Reshaping a Minibinder for a Nuclear Transport Factor 2 Family Protein

An arginine sits on a loop just beyond a helix of the target, offering a positive tip for polar partners and a long stem for greasy ones. The target is a nuclear transport factor 2 family protein from Candidatus Binatus sp., possibly a single domain of it, and the binder is a helical minibinder of 74 residues. Every structure and outcome here is computed, and none comes from measurement.

Target sequence: MNETENRNAAEQKEIAALEQQEAEAMLGSDASRLQTLWADDMVVNSTANLIAGKQLLLEMVKNGRLKLRIYERRPVRIEVFTDLVVTTGHEVSQLIGDTAMFKLFTSYMNVWAKRGGNWQLLARHVGLIQREKPEPTQ

Starting binder: MKKFKTIPEYFKEQDKVLALARKRFKKDLKELKASGNATEEDIDDLREYFAMLHYQALMGGDFGVNLVAKILNQ

A model of the two together, with the target as the first chain:
């Protein structure tokens, strides 16, 4: 295995860990961790056509507007480029709301960029595959 | 289409719309069950309709808040 392939494998392992950490921080509403994982210039395009940056998303987390009952992420590909790592895969999510919420099956793409020696999430796109009818809440 | 100038303004209007949707759902559900003719499918359809409104109001930005407000105020 040449030097480039070894470096790519190490970066793939690092990004896979960050993918898990970011998903765990989302599920746990951990705004402090998200603050460090998200690039200041991050852009997200969600399934409801919300185009949002870091500030809005952090405020949504802090104010309980992104509480998740279910959040499961399964990366499928982690592609290393010179200064970016792109991950693609699937997610299952369900928000906690005042009324019953859809369980969503989605595909995603995350773009990670190295900033000051640290990988940060720069961009994310989420595509809807399927909604599952909400179950009654108590 | 109304653009909200600040995050607090956006959240305030979002909260108004979410509260209205919750109140309307409770009212409509009560009426549906009281009819004596409601099927499980009727109840599931009502839940699905309000799940869609709630999701759009919560996750659709300015557009979603304004759309759901328009629907619920008609």
């Amino acid at each position: 295995m040449n030097e480039t392939e070894n470096r790519n494998a190490a970066e793939q392992k690092e990004i896979a860990a960050l993918e898990q950490q970011e998903a765990e921080a989302m599920l746990g509403s951990d705004a402090s961790r998200l603050q460090t994982l998200w690039a200041d210039d991050m852009v997200v395009n969600s399934t409801a056509n919300l185009i949002a940056g870091k500030q809005l998303l952090l405020e949504m987390v802090k104010n309980g507007r992104l509480k998740l009952r279910i959040y499961e992420r399964r990366p499928v590909r982690i592609e290393v480029f010179t200064d970016l790592v792109v991950t693609t895969g699937h997610e299952v999510s369900q928000l906690i709301g005042d009324t019953a919420m859809f369980k969503l099956f989605t595909s995603y793409m995350n773009v990670w960029a190295k900033r000051g020696g640290n990988w940060q999430l720069l961009a994310r796109h989420v595509g809807l595959i399927q909604r599952e009818k909400p179950e009654p809440t108590q | 289409m109304k653009k909200f100038k600040t995050i607090p303004e956006y959240f305030k209007e979002q909260d108004k719309v979410l509260a209205l949707a919750r109140k309307r759902f409770k009212k409509d559900l009560k009426e549906l069950k009281a009819s004596g003719n409601a099927t499980e499918e009727d109840i599931d359809d009502l839940r699905e309709y309000f799940a869609m409104l709630h999701y759009q109001a919560l996750m659709g930005g300015d557009f979603g808040v304004n759309l759901v407000a328009k629907i619920l105020n008609q």

That arginine is the target's Arg65. The binder's first helix lies against it and the neighboring target helix, while its second helix crosses the target's strands and the loop from Gly97 to Phe102. Each design makes replacements in the current lead, the best binder so far, which at first is the starting sequence.

1. Suppose someone swaps in Phe11 to Glu, Met52 to Val and His54 to Leu. The binder's Phe11 nestles among the target's Leu56, Glu59, Met60, Asn63 and Arg65, while Met52 touches target Phe102 and His54 touches target Met101. Would that be an upgrade for predicted binding? Prediction: No, a large downgrade. No reliable bound arrangement emerges. Placing an acid against greasy side chains and near the target's Glu59 is a plausible cause, though the three replacements cannot be separated.

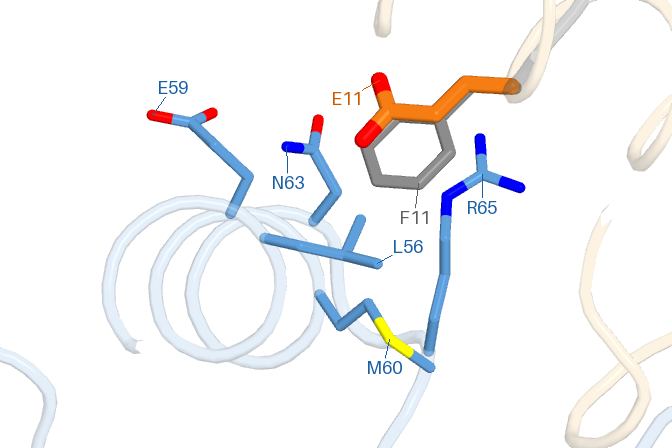
Phe11 to Glu, laid onto the earlier pose beside target Leu56, Glu59, Met60, Asn63 and Arg65, with the old side chain gray, the new one orange and target residues blue. The close-ups each come from a single predicted structure, whose polar contacts are dashed; a bond that most other predictions lack is treated as absent in the text.

2. Does Phe11 to Tyr with Gln56 to Glu raise, lower or preserve modelled binding? Phe11 occupies the patch just described, and the binder's Gln56 only grazes target Ala48. Prediction: It lowers it sharply. The placement of the binder is again uncertain. Tyrosine keeps the ring, but its hydroxyl may be hard to accommodate, and the new charge at position 56 could also be responsible.

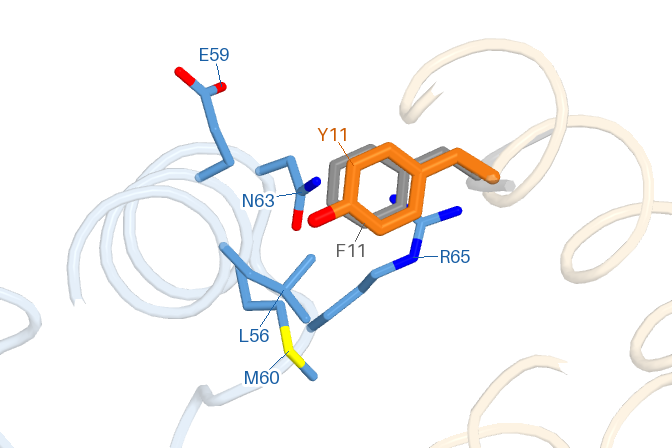
Phe11 to Tyr, with target Leu56, Glu59, Met60, Asn63 and Arg65.

3. The binder's Gln14 hydrogen-bonds to target Arg65, and its Ala51 rests on target Phe102 and Pro134. With Gln14 to Met and Ala51 to Gly, is it expected to bind less or more avidly than the current lead? Prediction: Less avidly. Met14 leans on Arg65 without the hydrogen bond, and Gly51 only skims the target loop from Thr99 to Phe102. A new salt bridge from binder Glu48 to target Lys133 does not make up the difference. Either lost interaction could matter, and glycine also tends to loosen a helix.

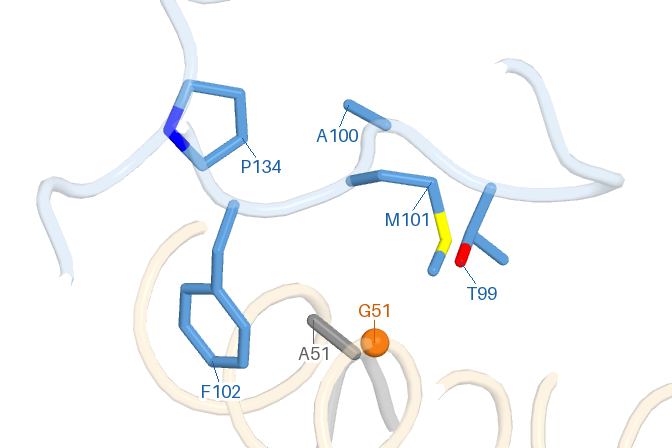
Ala51 to Gly, with target Thr99, Ala100, Met101, Phe102 and Pro134.

4. The binder's Met59 lies against the target's Leu66 and Leu95. Would Met59 to Arg be an upgrade in the model? Prediction: No, a downgrade. Arginine reaches the same leucines, so the contacts alone do not explain the loss. The likely cost is holding a charged group in greasy surroundings that suit methionine.

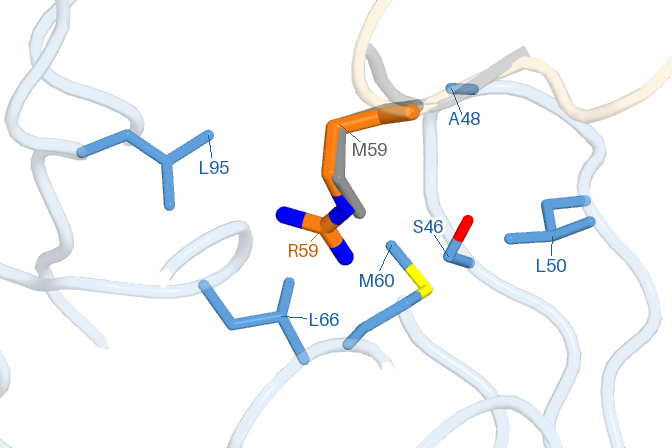
Met59 to Arg, with target Leu50, Met60, Leu66 and Leu95.

5. Gly61, in a binder loop, makes only faint contact with target Leu50. Does Gly61 to Tyr raise, lower or preserve predicted binding? Prediction: It lowers it. The ring spreads over the target's Leu50, Ala52, Leu56 and Met60, but binder Phe11 loses target Leu56 and binder Tyr55 loses target Met101. The added bulk seems to disturb existing packing, and the loop may also need glycine's flexibility.

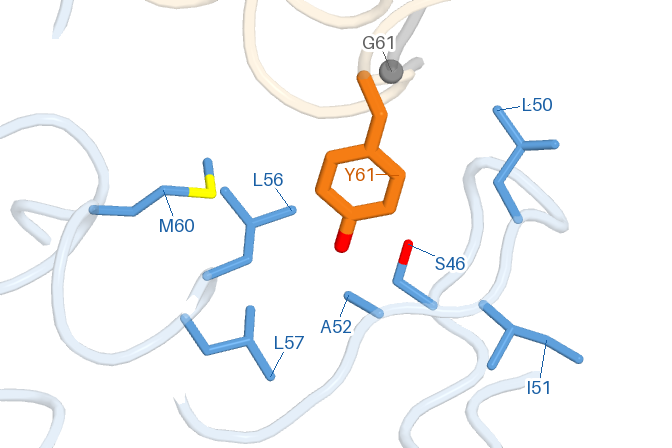
Gly61 to Tyr, with target Leu50, Ala52, Leu56 and Met60.

6. The binder's Asp44 has no lasting target contact, and His54 rests on target Met101. Is a design with Asp44 to Glu and His54 to Glu expected to bind less or more avidly? Prediction: About equally avidly, and the current lead stays. Glu44 still finds no partner. Glu54 lies along the target's Gly97, Asp98 and Met101, hydrogen-bonding to Thr99 and to the backbone of Asp98 and Thr99. However, it brings a negative charge close to Asp98, and binder Leu58 loses target Arg65. The gains and costs may cancel.

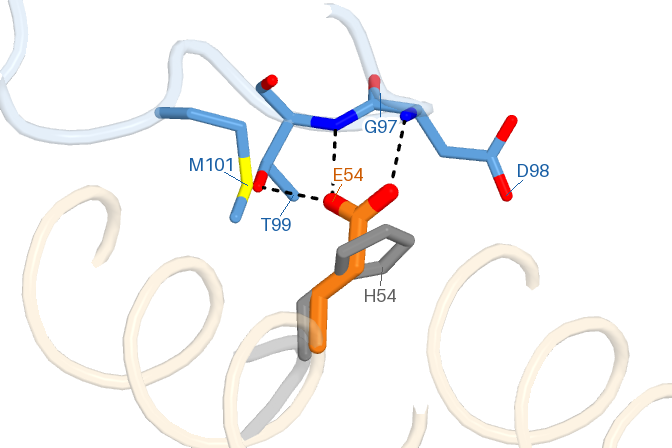
His54 to Glu, with target Gly97, Asp98, Thr99 and Met101.

7. Suppose the replacements are Asp15 to Gln and Arg47 to Met. The binder's Asp15 forms a salt bridge with target Arg65, and Arg47 lies against target Pro136. Would predicted binding get an upgrade? Prediction: No, a downgrade. Gln15 merely brushes Arg65, and Met47 only lightly meets the target's Ala100 and Pro134. Losing the charge pair is a reasonable explanation, but the lost proline contact may contribute too.

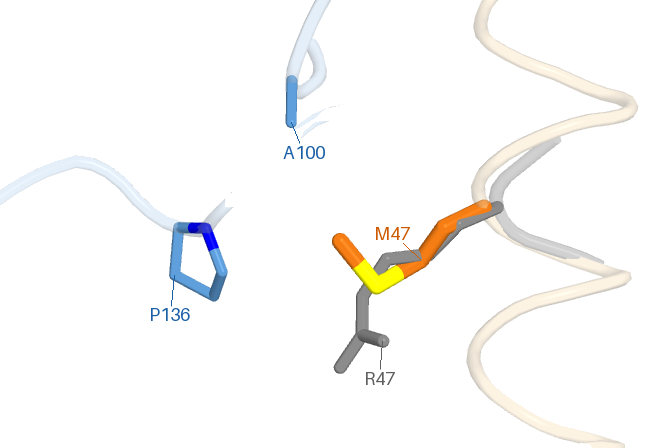
Arg47 to Met, with target Ala100 and Pro136.

8. Does Phe11 to Ala with Met59 to Trp raise, lower or preserve computed binding? The binder's Phe11 covers the patch around target Leu56 and Met60, and Met59 meets target Leu66 and Leu95. Prediction: It lowers it. Ala11 hardly reaches its neighbors. Trp59 touches the target's Ser46, Ala48, Leu50, Met60 and Leu66, with backbone hydrogen bonds to Ser46 and Leu50. Elsewhere, the binder's first helix gains contacts with target Arg65, Asp98 and Thr99, while binder Tyr55 leaves target Leu95 and binder Glu48 leaves target Phe102. The new contacts apparently cannot repay what is lost, though neither replacement is tested alone.

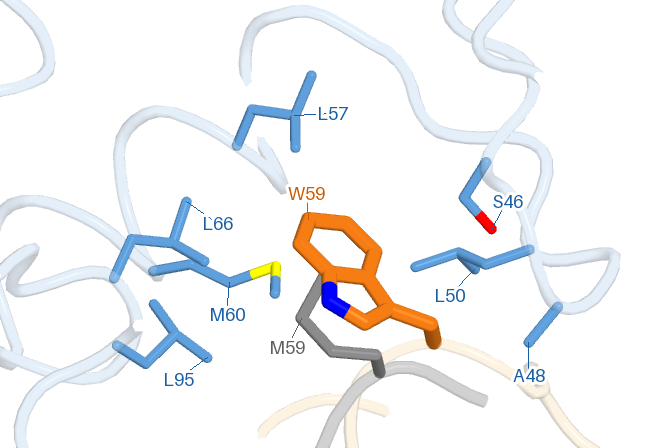
Met59 to Trp, with target Ser46, Ala48, Leu50, Met60, Leu66 and Leu95.

9. The binder's Arg22 forms a salt bridge with target Asp98, Glu48 touches target Phe102, and Met59 meets target Leu66 and Leu95. With Arg22 to Lys, Glu48 to Phe and Met59 to Leu, is it modelled to bind less or more avidly? Prediction: Less avidly. Lys22 scarcely reaches Asp98, Phe48 lies on target Phe102 and Arg131, and Leu59 trades Leu95 for target Ser46. The binder shifts, gaining a salt bridge from its Asp45 to Arg131 but losing the hydrogen bond from its Tyr55 to target Thr47, along with packing by its Ala51 and Met52. The shifted fit may simply be poorer.

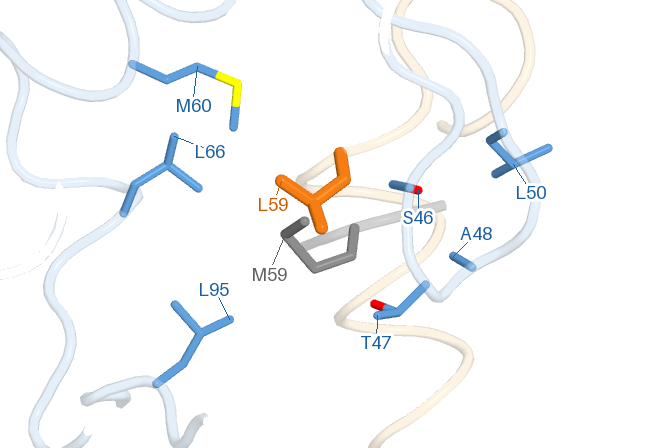
Met59 to Leu, with target Ser46, Thr47, Leu66 and Leu95.

10. Suppose the only replacement is Phe11 to Ser, at the ring that contacts the target's Leu56, Glu59, Met60, Asn63 and Arg65. Is that an upgrade for predicted binding? Prediction: No, a large downgrade. The model yields no trustworthy complex. This time the effect belongs to position 11 alone, and it suggests that a small polar side chain cannot stand in for a broad nonpolar ring. Every design that replaces Phe11 has fared worse, which fits that reading.

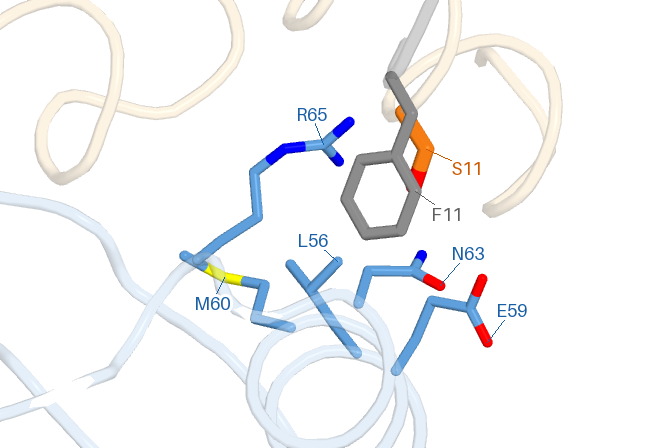
Phe11 to Ser, with target Leu56, Glu59, Met60, Asn63 and Arg65.

11. Do Phe25 to Met, Glu48 to Gln and Ala51 to Phe together raise, lower or preserve expected binding? The binder's Phe25 grazes target Thr99, Glu48 touches target Phe102, and Ala51 sits against Phe102 and target Pro134. Prediction: They lower it greatly. No dependable placement is found. A ring may be too large for the space that alanine occupies, although the other replacements could share the blame.

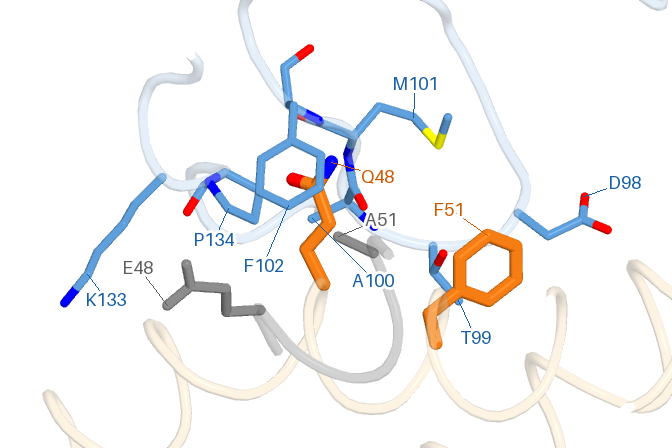
Glu48 to Gln and Ala51 to Phe, laid onto the earlier pose near target Met101, Phe102, Lys133 and Pro134.

12. Phe63, on the binder's third helix, makes no persistent contact with the target. Is the Phe63 to Tyr design expected to bind less or more avidly than the current lead? Prediction: More avidly, and it becomes the current lead. Tyr63 makes no persistent contact either, so the interface offers no explanation. An effect on the binder's own fold is possible.

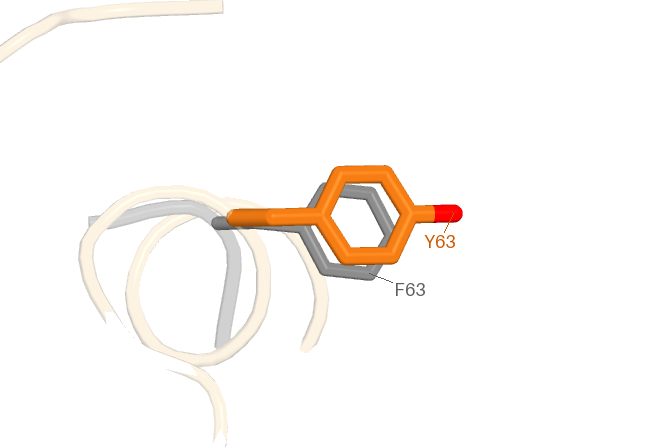
Phe63 to Tyr, with no target residue near enough to be drawn.

13. The binder's Asp44 has no regular partner on the target. Would Asp44 to Glu by itself be an upgrade in the model? Prediction: No, more of a wash, so Asp44 stays. The longer acid just reaches target Lys133, probably too loosely to matter.

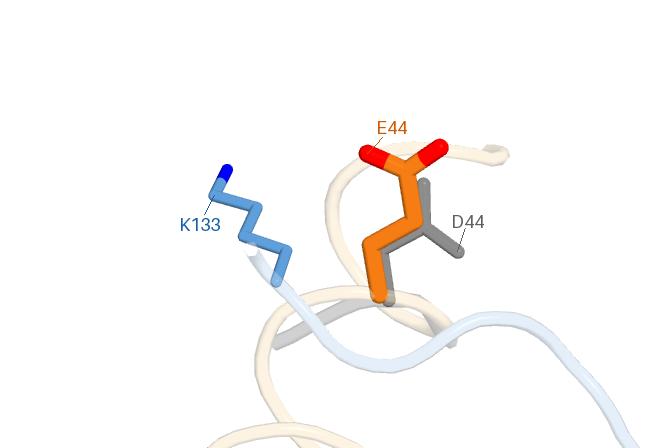
Asp44 to Glu, with target Lys133.

14. The binder's Met52 touches target Phe102, and His54 touches target Met101. Does Met52 to Asp with His54 to Tyr raise, lower or preserve predicted binding? Prediction: It raises it, and both replacements join Tyr63 in the current lead. Asp52 keeps the Phe102 contact and adds a salt bridge with target Arg131. Tyr54 lies across the target's Asp98, Thr99 and Met101, hydrogen-bonding to Asp98 and its backbone, while binder Glu48 loses contact with target Lys133. Unlike the earlier glutamate, tyrosine engages this loop without bringing a like charge. Either replacement, or both, could account for the gain.

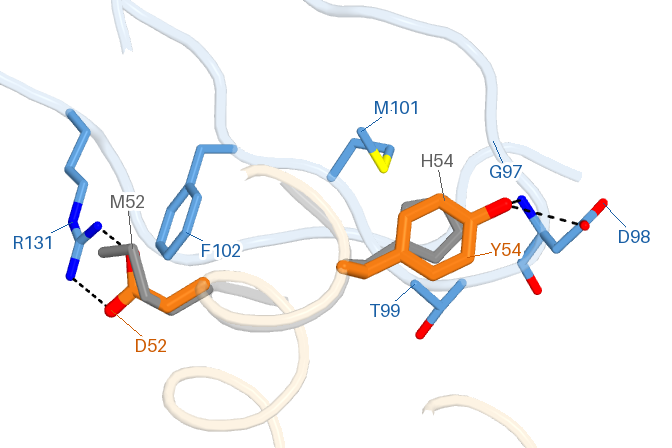
His54 to Tyr and Met52 to Asp, with target Asp98, Thr99, Met101, Phe102 and Arg131.

15. The binder's Leu46 makes no sustained target contact, and its Gln56 grazes target Ala48. With Leu46 to Ala and Gln56 to Leu, is it expected to bind less or more avidly? Prediction: About equally avidly, and neither replacement is kept. Ala46 stays clear of the target, and the new leucine still only grazes Ala48. Binder Phe50 gains target Asp98 and Thr99, while binder Phe11 loses target Asn63 and binder Ala51 loses target Pro134. These and other small changes seem to balance.

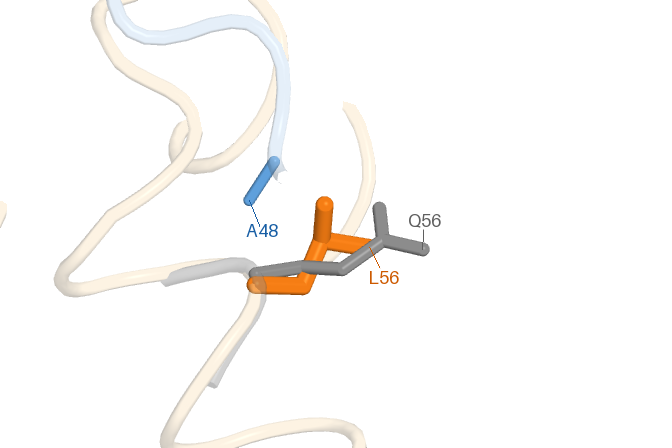
Gln56 to Leu, with target Ala48.

16. Suppose someone makes Arg22 to Thr, Lys26 to Glu and Leu67 to Lys. In the current lead, Arg22 rests against target Asp98, and the other two have no stable target contact. Would that be an upgrade for predicted binding? Prediction: Yes, an upgrade, and all three are carried forward. Thr22 touches target Thr99, Glu26 and Lys67 remain off the interface, and binder Tyr54 now also reaches target Gly97. A shorter side chain at position 22 may let the target loop settle around the tyrosine, but no replacement can be credited individually.

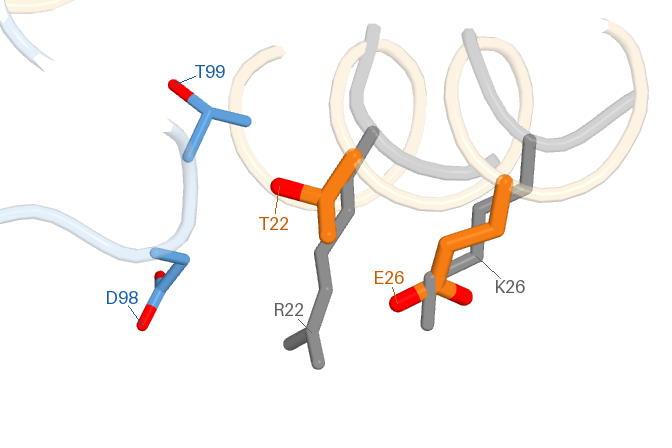
Arg22 to Thr and Lys26 to Glu, with target Asp98 and Thr99.

17. The binder's Tyr54 covers the target's Gly97, Asp98, Thr99 and Met101 and hydrogen-bonds to Asp98 and its backbone. Does Tyr54 to His raise, lower or preserve modelled binding? Prediction: It lowers it, so tyrosine stays. Histidine keeps only Thr99 and Met101 and loses the hydrogen bonds. Binder Tyr55 gains Met101, but binder Phe11, Thr22 and Arg47 all give up contacts. This lone replacement shows that Tyr54 contributes in this design, probably through its longer reach and its hydroxyl.

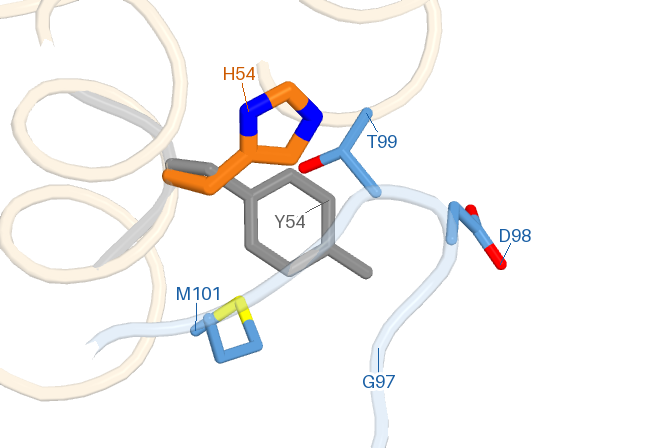
Tyr54 to His, with target Gly97, Asp98, Thr99 and Met101.

The best overall is design 16, carrying Arg22 to Thr, Lys26 to Glu, Met52 to Asp, His54 to Tyr, Phe63 to Tyr and Leu67 to Lys. It is predicted to bind far better than the starting binder, with a confidently modelled interface.

Final binder: MKKFKTIPEYFKEQDKVLALATKRFEKDLKELKASGNATEEDIDDLREYFADLYYQALMGGDYGVNKVAKILNQ

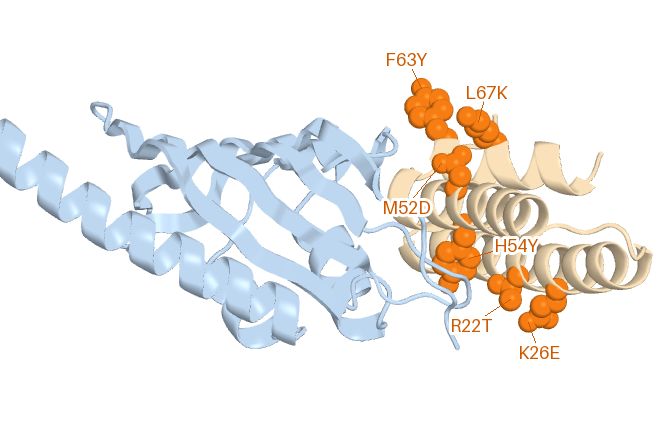
The whole final complex, with the target pale blue, the binder pale orange and side chains that differ from the start as orange spheres.

What does this target want from a binder? On the first helix, the predictions favor phenylalanine at position 11 against the target's Leu56 and Met60, with Ile7 and Tyr10 alongside. They also favor keeping Gln14 and Asp15 as polar partners for target Arg65, although each is replaced only in combination.

On the second helix, they favor tyrosine at position 54 for the target's Asp98 loop and methionine at 59 for its Leu66 and Leu95. The best design also has a small Ala51 against target Phe102 and Pro134, an acid at 52 facing target Arg131, and Tyr55 hydrogen-bonded to target Thr47, a residue of the binder never varied here.

The predictions argue against a small or polar side chain at binder position 11, a positive charge at 59, and a bulky ring at 61 or, less certainly, at 51. They favor added contacts only where the existing packing survives.